The target was a DUF3892 domain-containing protein from Halobacteria: MTGWGDYAITAVQYNYDNTRIKQVKRKEVKPEILTNTRKIDRSTVVTSIESGNDYTTAFKNESSGKWQLGDEVHVLEVGGEMFIRTDQNDTEEDNLDNLPTF

The starting antibody Fv, with VH and VL each numbered sequentially, was: VH: QVQLVQSGAEVKKPGASVKVSCKASGYTFTNRYMHWVRQAPGQGLEWMGRINPLFGTAKYAPRLQDRVTMTRDTSTSTVYMELSSLRSEDTAVYYCARDSGNRHDGMDVWGQGTTVTVSS VL: DVVMTQSPLSLPVTLGQPASISCKSSQSLETLIRPASLNWFQQRPGQSPRRLIYKVSNRASGVPDRFSGSGSGTDFTLKISRVEAEDVGVYYCMQLFTLPYTFGQGTRLEIK

The two are predicted to dock like this:
């Protein structure tokens, strides 16, 4: 899966007011498949990106059953705090856009 | 206004190392990757690598990865590119360029370039 | 590595006439939901490169509307509708779809 990075996030759980990620469902990117699904905490996403792993979002096409490449996931620093986002918006919130929630 | 200001020209002998600096201003330094691109005289552009200045982690072009190191200093908003074991074919202008952000929209701001000359 | 091939490598143009530059990639630069990560840069004589076009067809800030980009998959084109004297320079396409990022060889545009 060229251009998909090291890991793909396929679902997100936010806190009660939707400002912070609690957990994500993460899959490992392999040449032909997304595999090894894990629920991981917010802090693990940050630490993994800090270690040099590339993260993307991925969306399942309901008609074909195939995964589609989303956007790059990165960490922004706003007001001395770190936030996880797919855009360059400097709001003090996490945001993985239109991923399904769990 | 976003600016990238690079260190001055360098003349080096084969086998030496060179370290080029790139000082950023006008934006939150840690929120955009920084690329390095070089251009040999009369030649095209070659991507060398990128650094995440928030964490100091970098990815390099495979053909340079054994000789290139990218670092940063967040207190001075400066990135560095060091190339070791210099050869005559490393003679080039070296550019830093700011990543435009997510979705791979390229490099939106470029430094003025640093000429590195490798000669015996 | 994705190989980016530009043509022509040298492009003499009469002032006020259109110009067209082709860029081909050795593999597709797009997915079903993500547009192609294909950029165009201009380098005027003695200057740093500047971004002209990103994601195939989006003009960067300050770029005149006589510049347009098009294409998909592996085939991309930069067009200048009416060449001006200030357009002299070398034009590069660049893929940012997969590491390592790669440029085309460059197309030198000159006024004849």
């Amino acid at each position: 899966m060229t251009g998909w990075g090291d890991y793909a996030i396929t679902a997100v759980q936010y806190n009660y007011d939707n400002t912070r990620i609690k957990q994500v469902k993460r899959k490992e990117v392999k040449p032909e498949i997304l595999t090894n699904t894990r629920k991981i905490d917010r802090s693990t996403v940050v630490t993994s990106i800090e270690s040099g792993n590339d993260y993307t979002t991925a969306f399942k096409n309901e008609s074909s059953g195939k995964w589609q490449l989303g956007d790059e996931v990165h960490v922004l620093e706003v007001g001395g705090e770190m936030f996880i986002r797919t855009d360059q918006n400097d709001t003090e919130e996490d945001n993985l856009d239109n991923l399904p929630t769990f | 206004q976003v600016q990238l200001v690079q260190s001055g020209a360098e003349v080096k002998k084969p086998g030496a190392s060179v370290k080029v600096s790139c000082k950023a201003s006008g934006y939150t330094f840690t929120n955009r990757y920084m690329h390095w691109v070089r251009q040999a005289p009369g030649q095209g552009l070659e991507w060398m690598g990128r650094i995440n200045p928030l964490f100091g982690t970098a990815k390099y072009a495979p053909r340079l990865q054994d000789r290139v190191t990218m670092t940063r200093d967040t207190s001075t908003s400066t990135v560095y590119m060091e190339l070791s074991s210099l050869r005559s074919e490393d003679t080039a202008v070296y550019y830093c360029a700011r990543d435009s952000g997510n979705r791979h929209d390229g490099m939106d701001v470029w430094g003025q370039g640093t000429t590195v000359t490798v000669s015996s | 590595d994705v190989v980016m091939t530009q043509s022509p490598l040298s492009l003499p143009v009469t002032l006020g006439q259109p110009a067209s530059i082709s860029c081909k990639s050795s593999q597709s630069l797009e997915t079903l939901i993500r547009p192609a990560s294909l950029n165009w840069f201009q380098q005027r004589p003695g200057q740093s490169p500047r971004r002209l076009i990103y994601k195939v067809s989006n003009r960067a800030s300050g770029v005149p509307d006589r510049f347009s980009g098009s294409g998909s998959g592996t085939d991309f084109t930069l067009k200048i509708s009416r060449v001006e004297a200030e357009d002299v320079g070398v034009y590069y396409c660049m893929q940012l779809f997969t590491l390592p990022y790669t440029f085309g060889q460059g197309t030198r545009l000159e006024i004849k």

All structures and binding outcomes described here were predicted by computation, not measured.

The first design carried VH Asn31Glu, at a CDR-H1 residue that lay against target Leu76. The substitution left a far weaker predicted binder than the starting antibody, which remained the reference. No reliable pose emerged. A carboxylate was probably unwelcome beside a leucine on this acidic target.

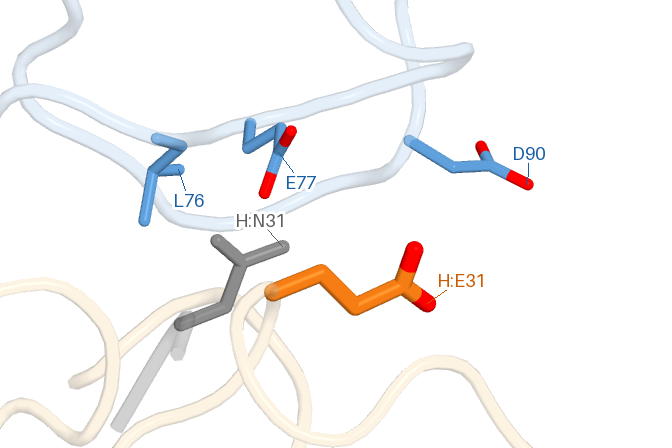
VH Asn31Glu near target Leu76, Glu77 and Asp90, with the old side chain gray, the new one orange and target residues blue. Throughout, dashed lines are the polar contacts of just the one model drawn; the text goes by what most predictions agree on, which may be fewer bonds.

VH Phe55Lys replaced a CDR-H2 ring nestled among target Ile49, Glu50, Val75 and Met82. Judged against the reference, the modelled hold was far looser. The complex could not be placed with confidence, plausibly because a flexible, charged chain suited this largely nonpolar patch poorly.

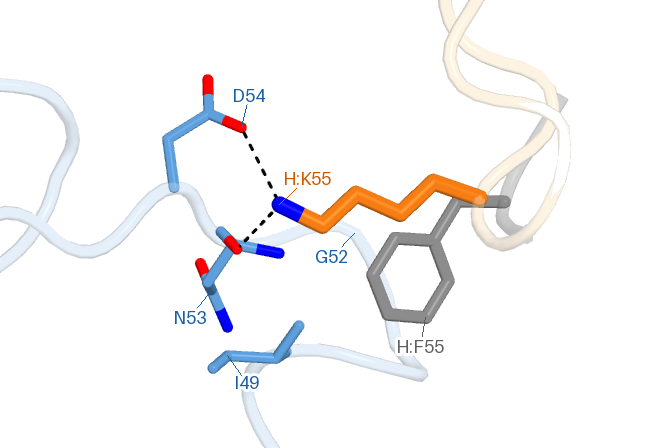
VH Phe55Lys with target Ile49, Gly52, Asn53 and Asp54, the old binder overlaid on the new pose.

VH Tyr33Leu changed a CDR-H1 residue that only grazed target Glu72. It made essentially no difference to predicted complex formation, and was not kept. Leucine found no lasting contact, and VH Lys59 lost its salt bridge to target Asp6, suggesting that neither the ring nor that bridge contributed much.

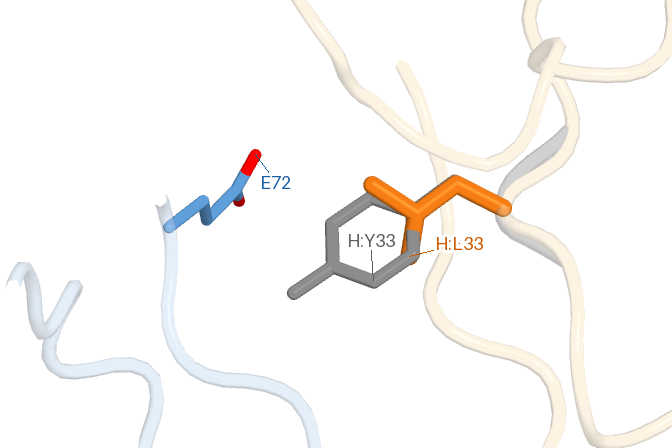
VH Tyr33Leu beside target Glu72.

In VH Arg32Glu + Leu54Asp + His104Thr, the arginine had hydrogen-bonded to target Gln88, the leucine had rested on target Val75, and the histidine had lacked a steady partner. Computed affinity fell far below the reference. No dependable pose was found. Two added carboxylates may have been repelled by the acidic surface, although no single substitution could be blamed.

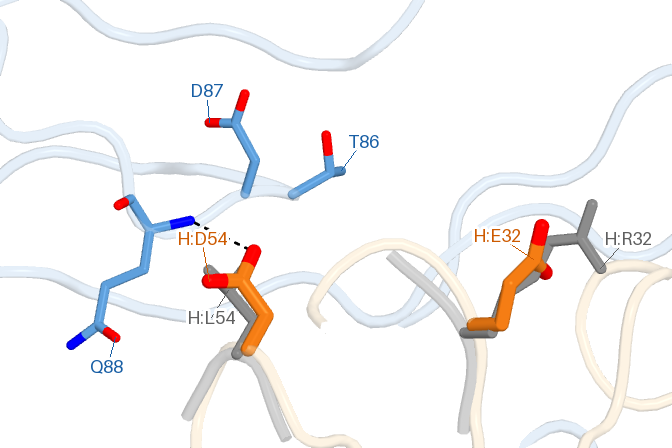
VH Leu54Asp and Arg32Glu with target Thr86, Asp87 and Gln88, the old binder overlaid on the new pose.

VH Asn31His returned to the residue touching target Leu76. Predicted affinity improved, and this design became the reference. Histidine kept that contact and added a hydrogen bond to the backbone of target Glu77. Its ring probably combined packing surface with a polar group while avoiding glutamate's negative charge.

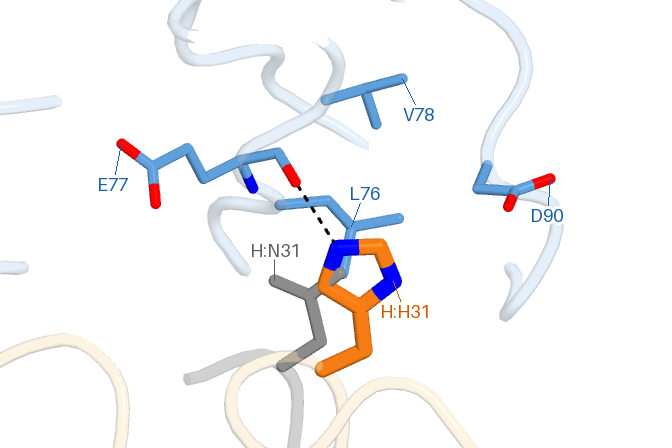
VH Asn31His with target Leu76, Glu77, Val78 and Asp90.

Next came VH Phe55Tyr + VH Asn102Ser + VL Arg34Val. The phenylalanine had occupied the nonpolar patch, the asparagine had hydrogen-bonded to target Asp71, and the arginine had paired with that aspartate while touching target Leu69. Together they left a much weaker predicted binder, without a trustworthy pose. Losing both links to target Asp71, or pushing a hydroxyl into the patch, could have been responsible.

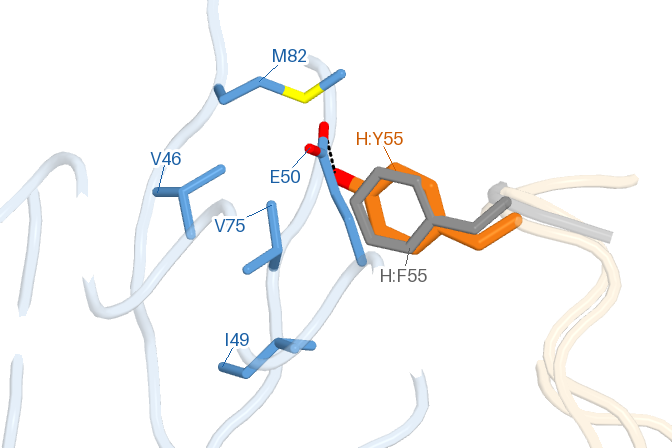
VH Phe55Tyr among target Val46, Ile49, Glu50, Val75 and Met82.

VH Arg103Glu reversed the charge of a CDR-H3 residue that lay against target Glu72 and bonded to it through its own backbone. The computed hold was far looser than that of the reference. Glutamate sat against target Asp71 and Glu72 and hydrogen-bonded to target His74. The pose shifted, creating some contacts but sacrificing those with target Leu76, Asp54 and Met82. Repulsion from target Glu72 was the likely cause.

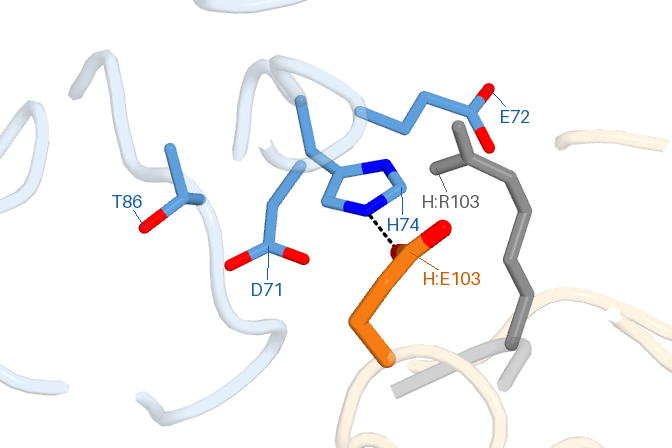
VH Arg103Glu with target Asp71, Glu72, His74 and Thr86, the old binder overlaid on the new pose.

VH Arg32Tyr + Arg50Leu + Lys59Asp replaced three basic residues, the first touching target Gln88 and the others forming salt bridges with target Asp54. The predicted consequence for complex formation was a large loss. The geometry was left uncertain, but stripping so much positive charge from a surface facing an acidic partner offered a plausible explanation.

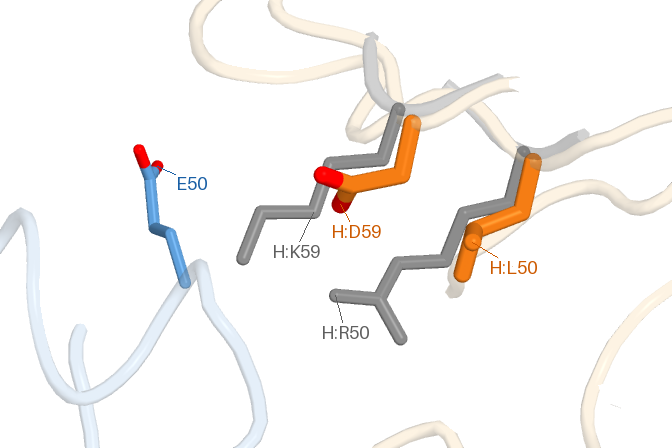
VH Lys59Asp and Arg50Leu with target Glu50, the old binder overlaid on the new pose.

VH Arg32Thr altered only the residue lying along target Gln88. Expected affinity decreased sharply relative to the reference, and no convincing pose formed. Arginine's reach, its charge or both apparently mattered more than its modest contact suggested.

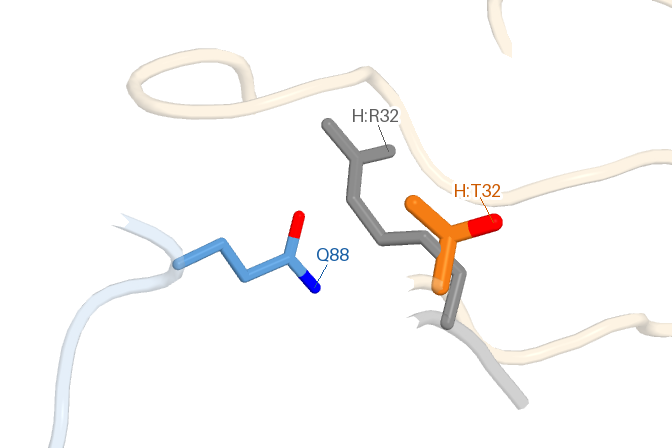
VH Arg32Thr beside target Gln88.

VH Phe55Asn + VH His104Met + VL Ile33Ala changed residues that met the target's nonpolar patch, Leu69 and Gln68, respectively. Predicted affinity was greatly diminished versus the reference. New contacts could not be assigned reliably, though the removal of two large hydrophobic side chains was a reasonable suspect.

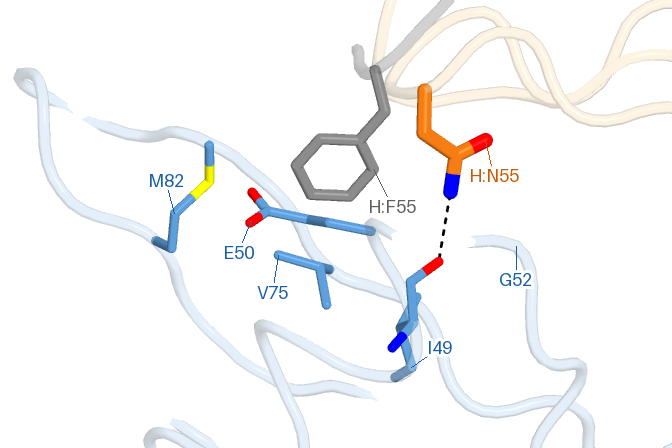
VH Phe55Asn with target Ile49, Glu50, Gly52, Val75 and Met82.

VH Phe55Asn was then made alone, removing the ring from target Ile49, Glu50, Val75 and Met82. It left a far weaker modelled binder with no settled pose. This substitution was therefore sufficient for a large loss, probably because a small amide could not cover the patch.

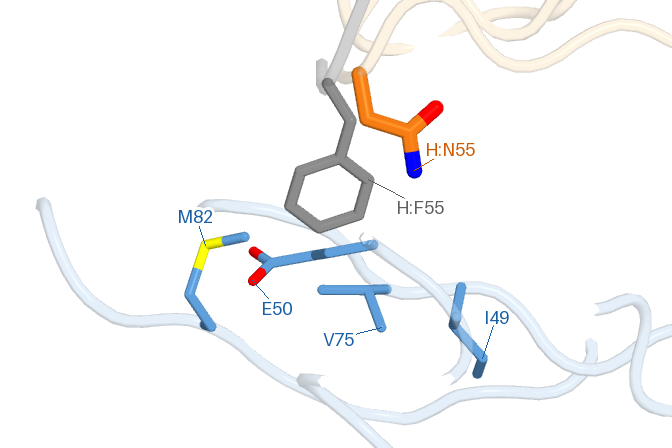
VH Phe55Asn with target Ile49, Glu50, Val75 and Met82.

VH Phe55Tyr + VL Arg34Ser + VL Ala60Ser altered the same ring, the arginine contacting target Leu69 and Asp71, and a CDR-L2 alanine with no regular partner. Against the reference, the predicted hold was much looser, and the binding mode was unresolved. Both designs with tyrosine at VH 55 also replaced VL Arg34, so the cost of the hydroxyl itself remained unknown.

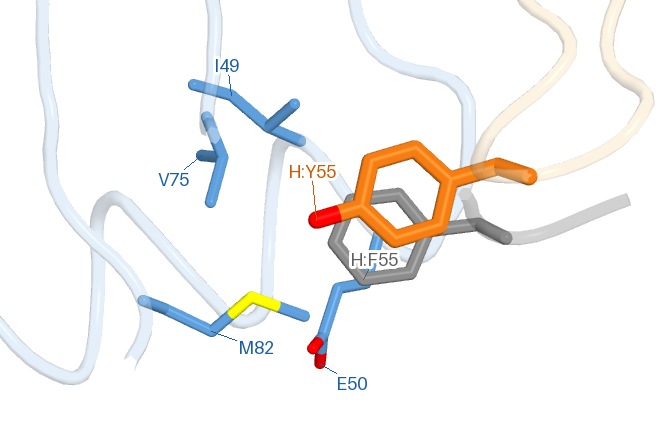
VH Phe55Tyr with target Ile49, Glu50, Val75 and Met82.

In VH Gly101Gln + VH Arg103Tyr + VL Arg34Met, the glycine had brushed target His74 and Gln88, the VH arginine had engaged target Glu72, and the VL arginine had contacted target Leu69 and Asp71. The computed consequence for complex formation was a gain, making this the new reference. Glutamine bonded to the backbone of target Thr86 and lay against target Asp87 and Gln88. Tyrosine kept the contacts with target Glu72 and bonded to the backbone of target Trp4 and Gly5. Methionine settled among target Thr2, Trp4, Pro31 and Leu69. Broader packing and new backbone bonds seemed jointly to outweigh the lost salt bridge.

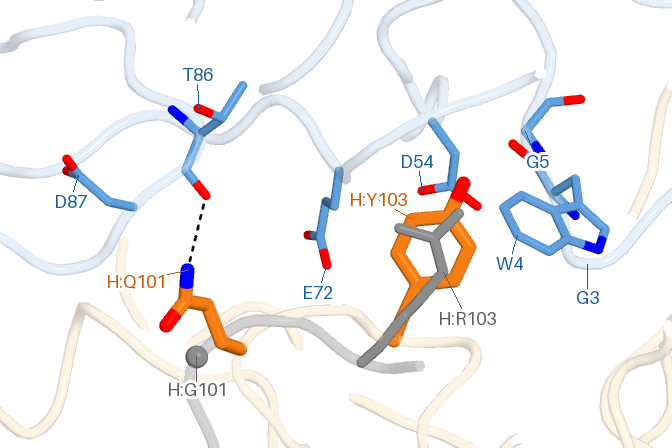
VH Arg103Tyr and Gly101Gln with target Gly3, Trp4, Gly5, Asp54, Glu72, Thr86 and Asp87.

VH Leu54Arg + VH Phe55Asn + VL Thr98Tyr replaced a leucine touching target Val75 and Glu77, the neighbouring ring, and a threonine bonded to the backbone of target Met1. Predicted affinity dropped far below the reference. Arginine formed a salt bridge with target Glu50 and tyrosine met target Thr2, but asparagine only skimmed target Ile49 and Glu50, and backbone bonds elsewhere disappeared. The new contacts apparently could not make up for the missing ring.

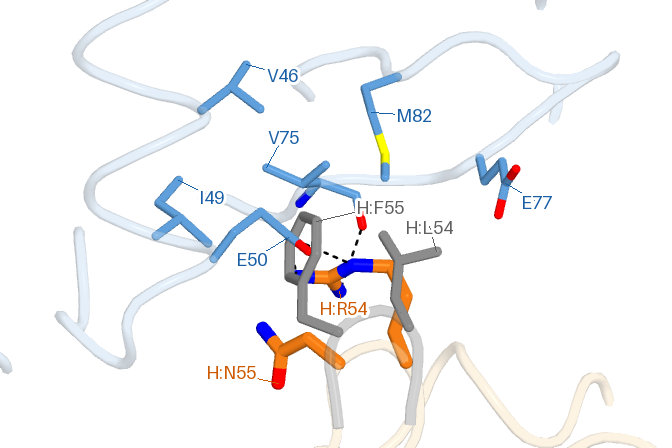
VH Phe55Asn and Leu54Arg with target Ile49, Glu50, Val75, Glu77 and Met82.

VH His104Leu changed a CDR-H3 residue that now rested on target Trp4. Modelled affinity stayed about level with the reference, which was retained. Leucine touched target Gly3 and Trp4, so general packing appeared to serve as well as the imidazole.

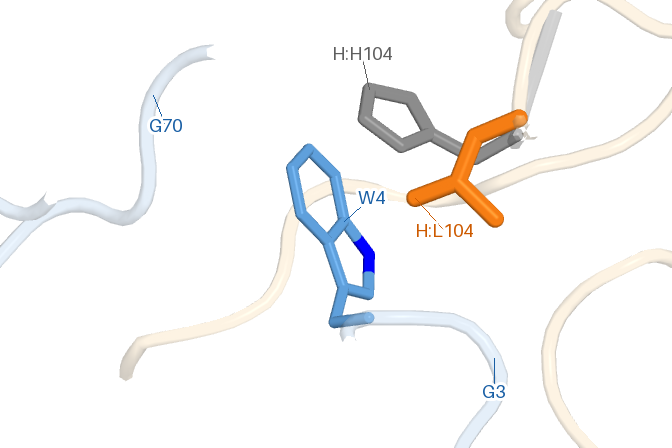
VH His104Leu with target Gly3, Trp4 and Gly70.

VH His31Asn + VH Gln101Gly + VL Met34Arg restored three starting residues, replacing side chains that contacted the target around Leu76, Gln88 and Trp4, respectively. This left a far weaker predicted binder. The pose shifted and VH Arg50 lost its bridge to target Asp54. Asparagine still bonded to the backbone of target Glu77, whereas glycine and arginine made only hydrogen bonds to the backbone of target Gln88 and Gly70. Lost packing at those two positions was a likely cause, and VH Tyr103 alone did not sustain the earlier gain.

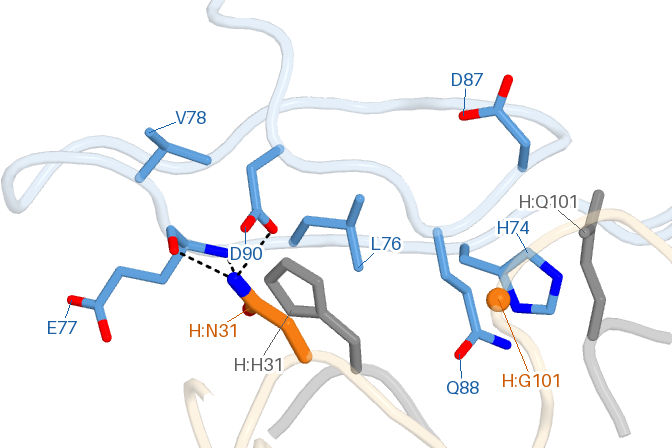
VH His31Asn and Gln101Gly with target His74, Leu76, Glu77, Asp87, Gln88 and Asp90, the old binder overlaid on the new pose.

VH Tyr103Arg restored the starting residue where tyrosine had lain among target Gly3, Trp4, Asp54 and Glu72. The predicted hold was firmer, and the design became the reference. Arginine formed a salt bridge with target Glu72 and bonded to the backbone of target Trp4 and Tyr55. Its charge probably suited this acidic site better, and the result implied that VH Gln101 and VL Met34, singly or together, had driven the earlier improvement.

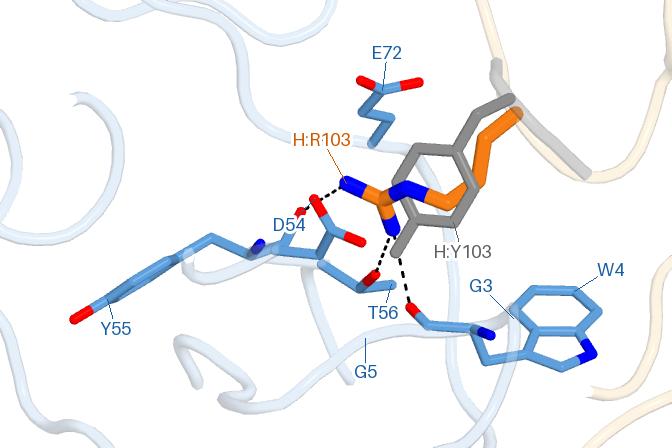
VH Tyr103Arg with target Gly3, Trp4, Asp54, Tyr55 and Glu72.

In VH Lys59Glu + VH His104Met + VL Leu99Thr, the lysine had bonded to target Gly52 and Asp54, the histidine had touched target Trp4, and the leucine had scarcely reached target Met1. Predicted complex formation was about unchanged, so the reference stood. Glutamate lost lysine's bonds, methionine covered target Gly3 and Trp4, and threonine made a backbone-to-backbone bond with target Met1. Either the lysine was dispensable or the other changes compensated.

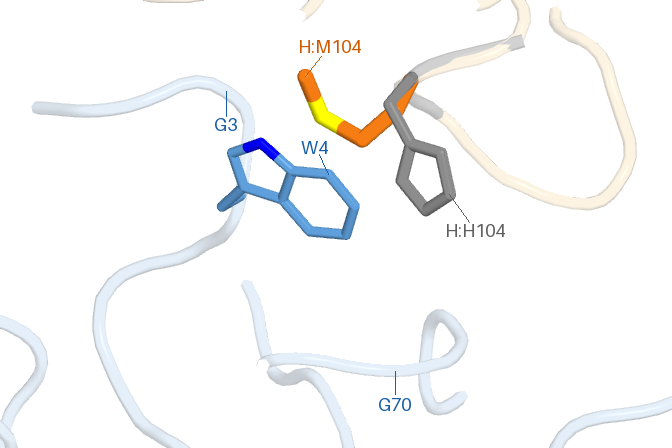
VH His104Met with target Gly3, Trp4 and Gly70.

The best design overall, predicted to bind far better than the start, carried VH Asn31His + VH Gly101Gln + VL Arg34Met: VH: QVQLVQSGAEVKKPGASVKVSCKASGYTFTHRYMHWVRQAPGQGLEWMGRINPLFGTAKYAPRLQDRVTMTRDTSTSTVYMELSSLRSEDTAVYYCARDSQNRHDGMDVWGQGTTVTVSS VL: DVVMTQSPLSLPVTLGQPASISCKSSQSLETLIMPASLNWFQQRPGQSPRRLIYKVSNRASGVPDRFSGSGSGTDFTLKISRVEAEDVGVYYCMQLFTLPYTFGQGTRLEIK

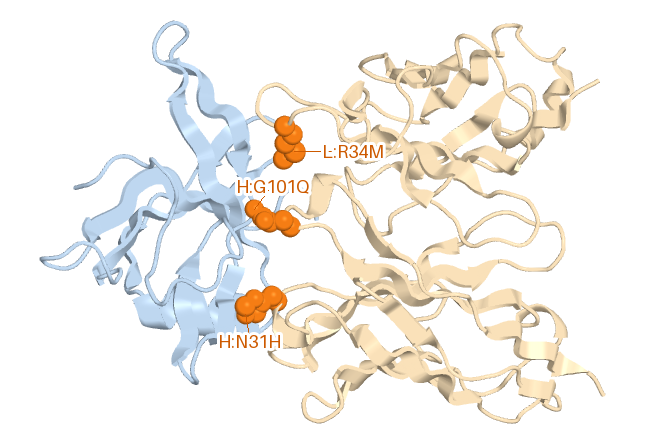
The final complex, with the target pale blue, the binder pale orange and the side chains that differ from the start as orange spheres.

The predictions favored a hydrophobic anchor supported by well-placed positive charge: phenylalanine at VH 55 against target Ile49, Val75 and Met82, arginine at VH 103 beside target Glu72, and arginine at VH 32 along target Gln88. They also favored histidine at VH 31 and, as a pair, glutamine at VH 101 reaching the backbone of target Thr86 and methionine at VL 34 packing near target Trp4 and Pro31. VH Arg50 and Leu54 stayed in the interface but were never varied alone, while VH 33 and 104 tolerated leucine. The changes to avoid were lysine or asparagine in place of the anchoring ring, a short side chain at VH 32, and acidic residues at VH 31 or 103.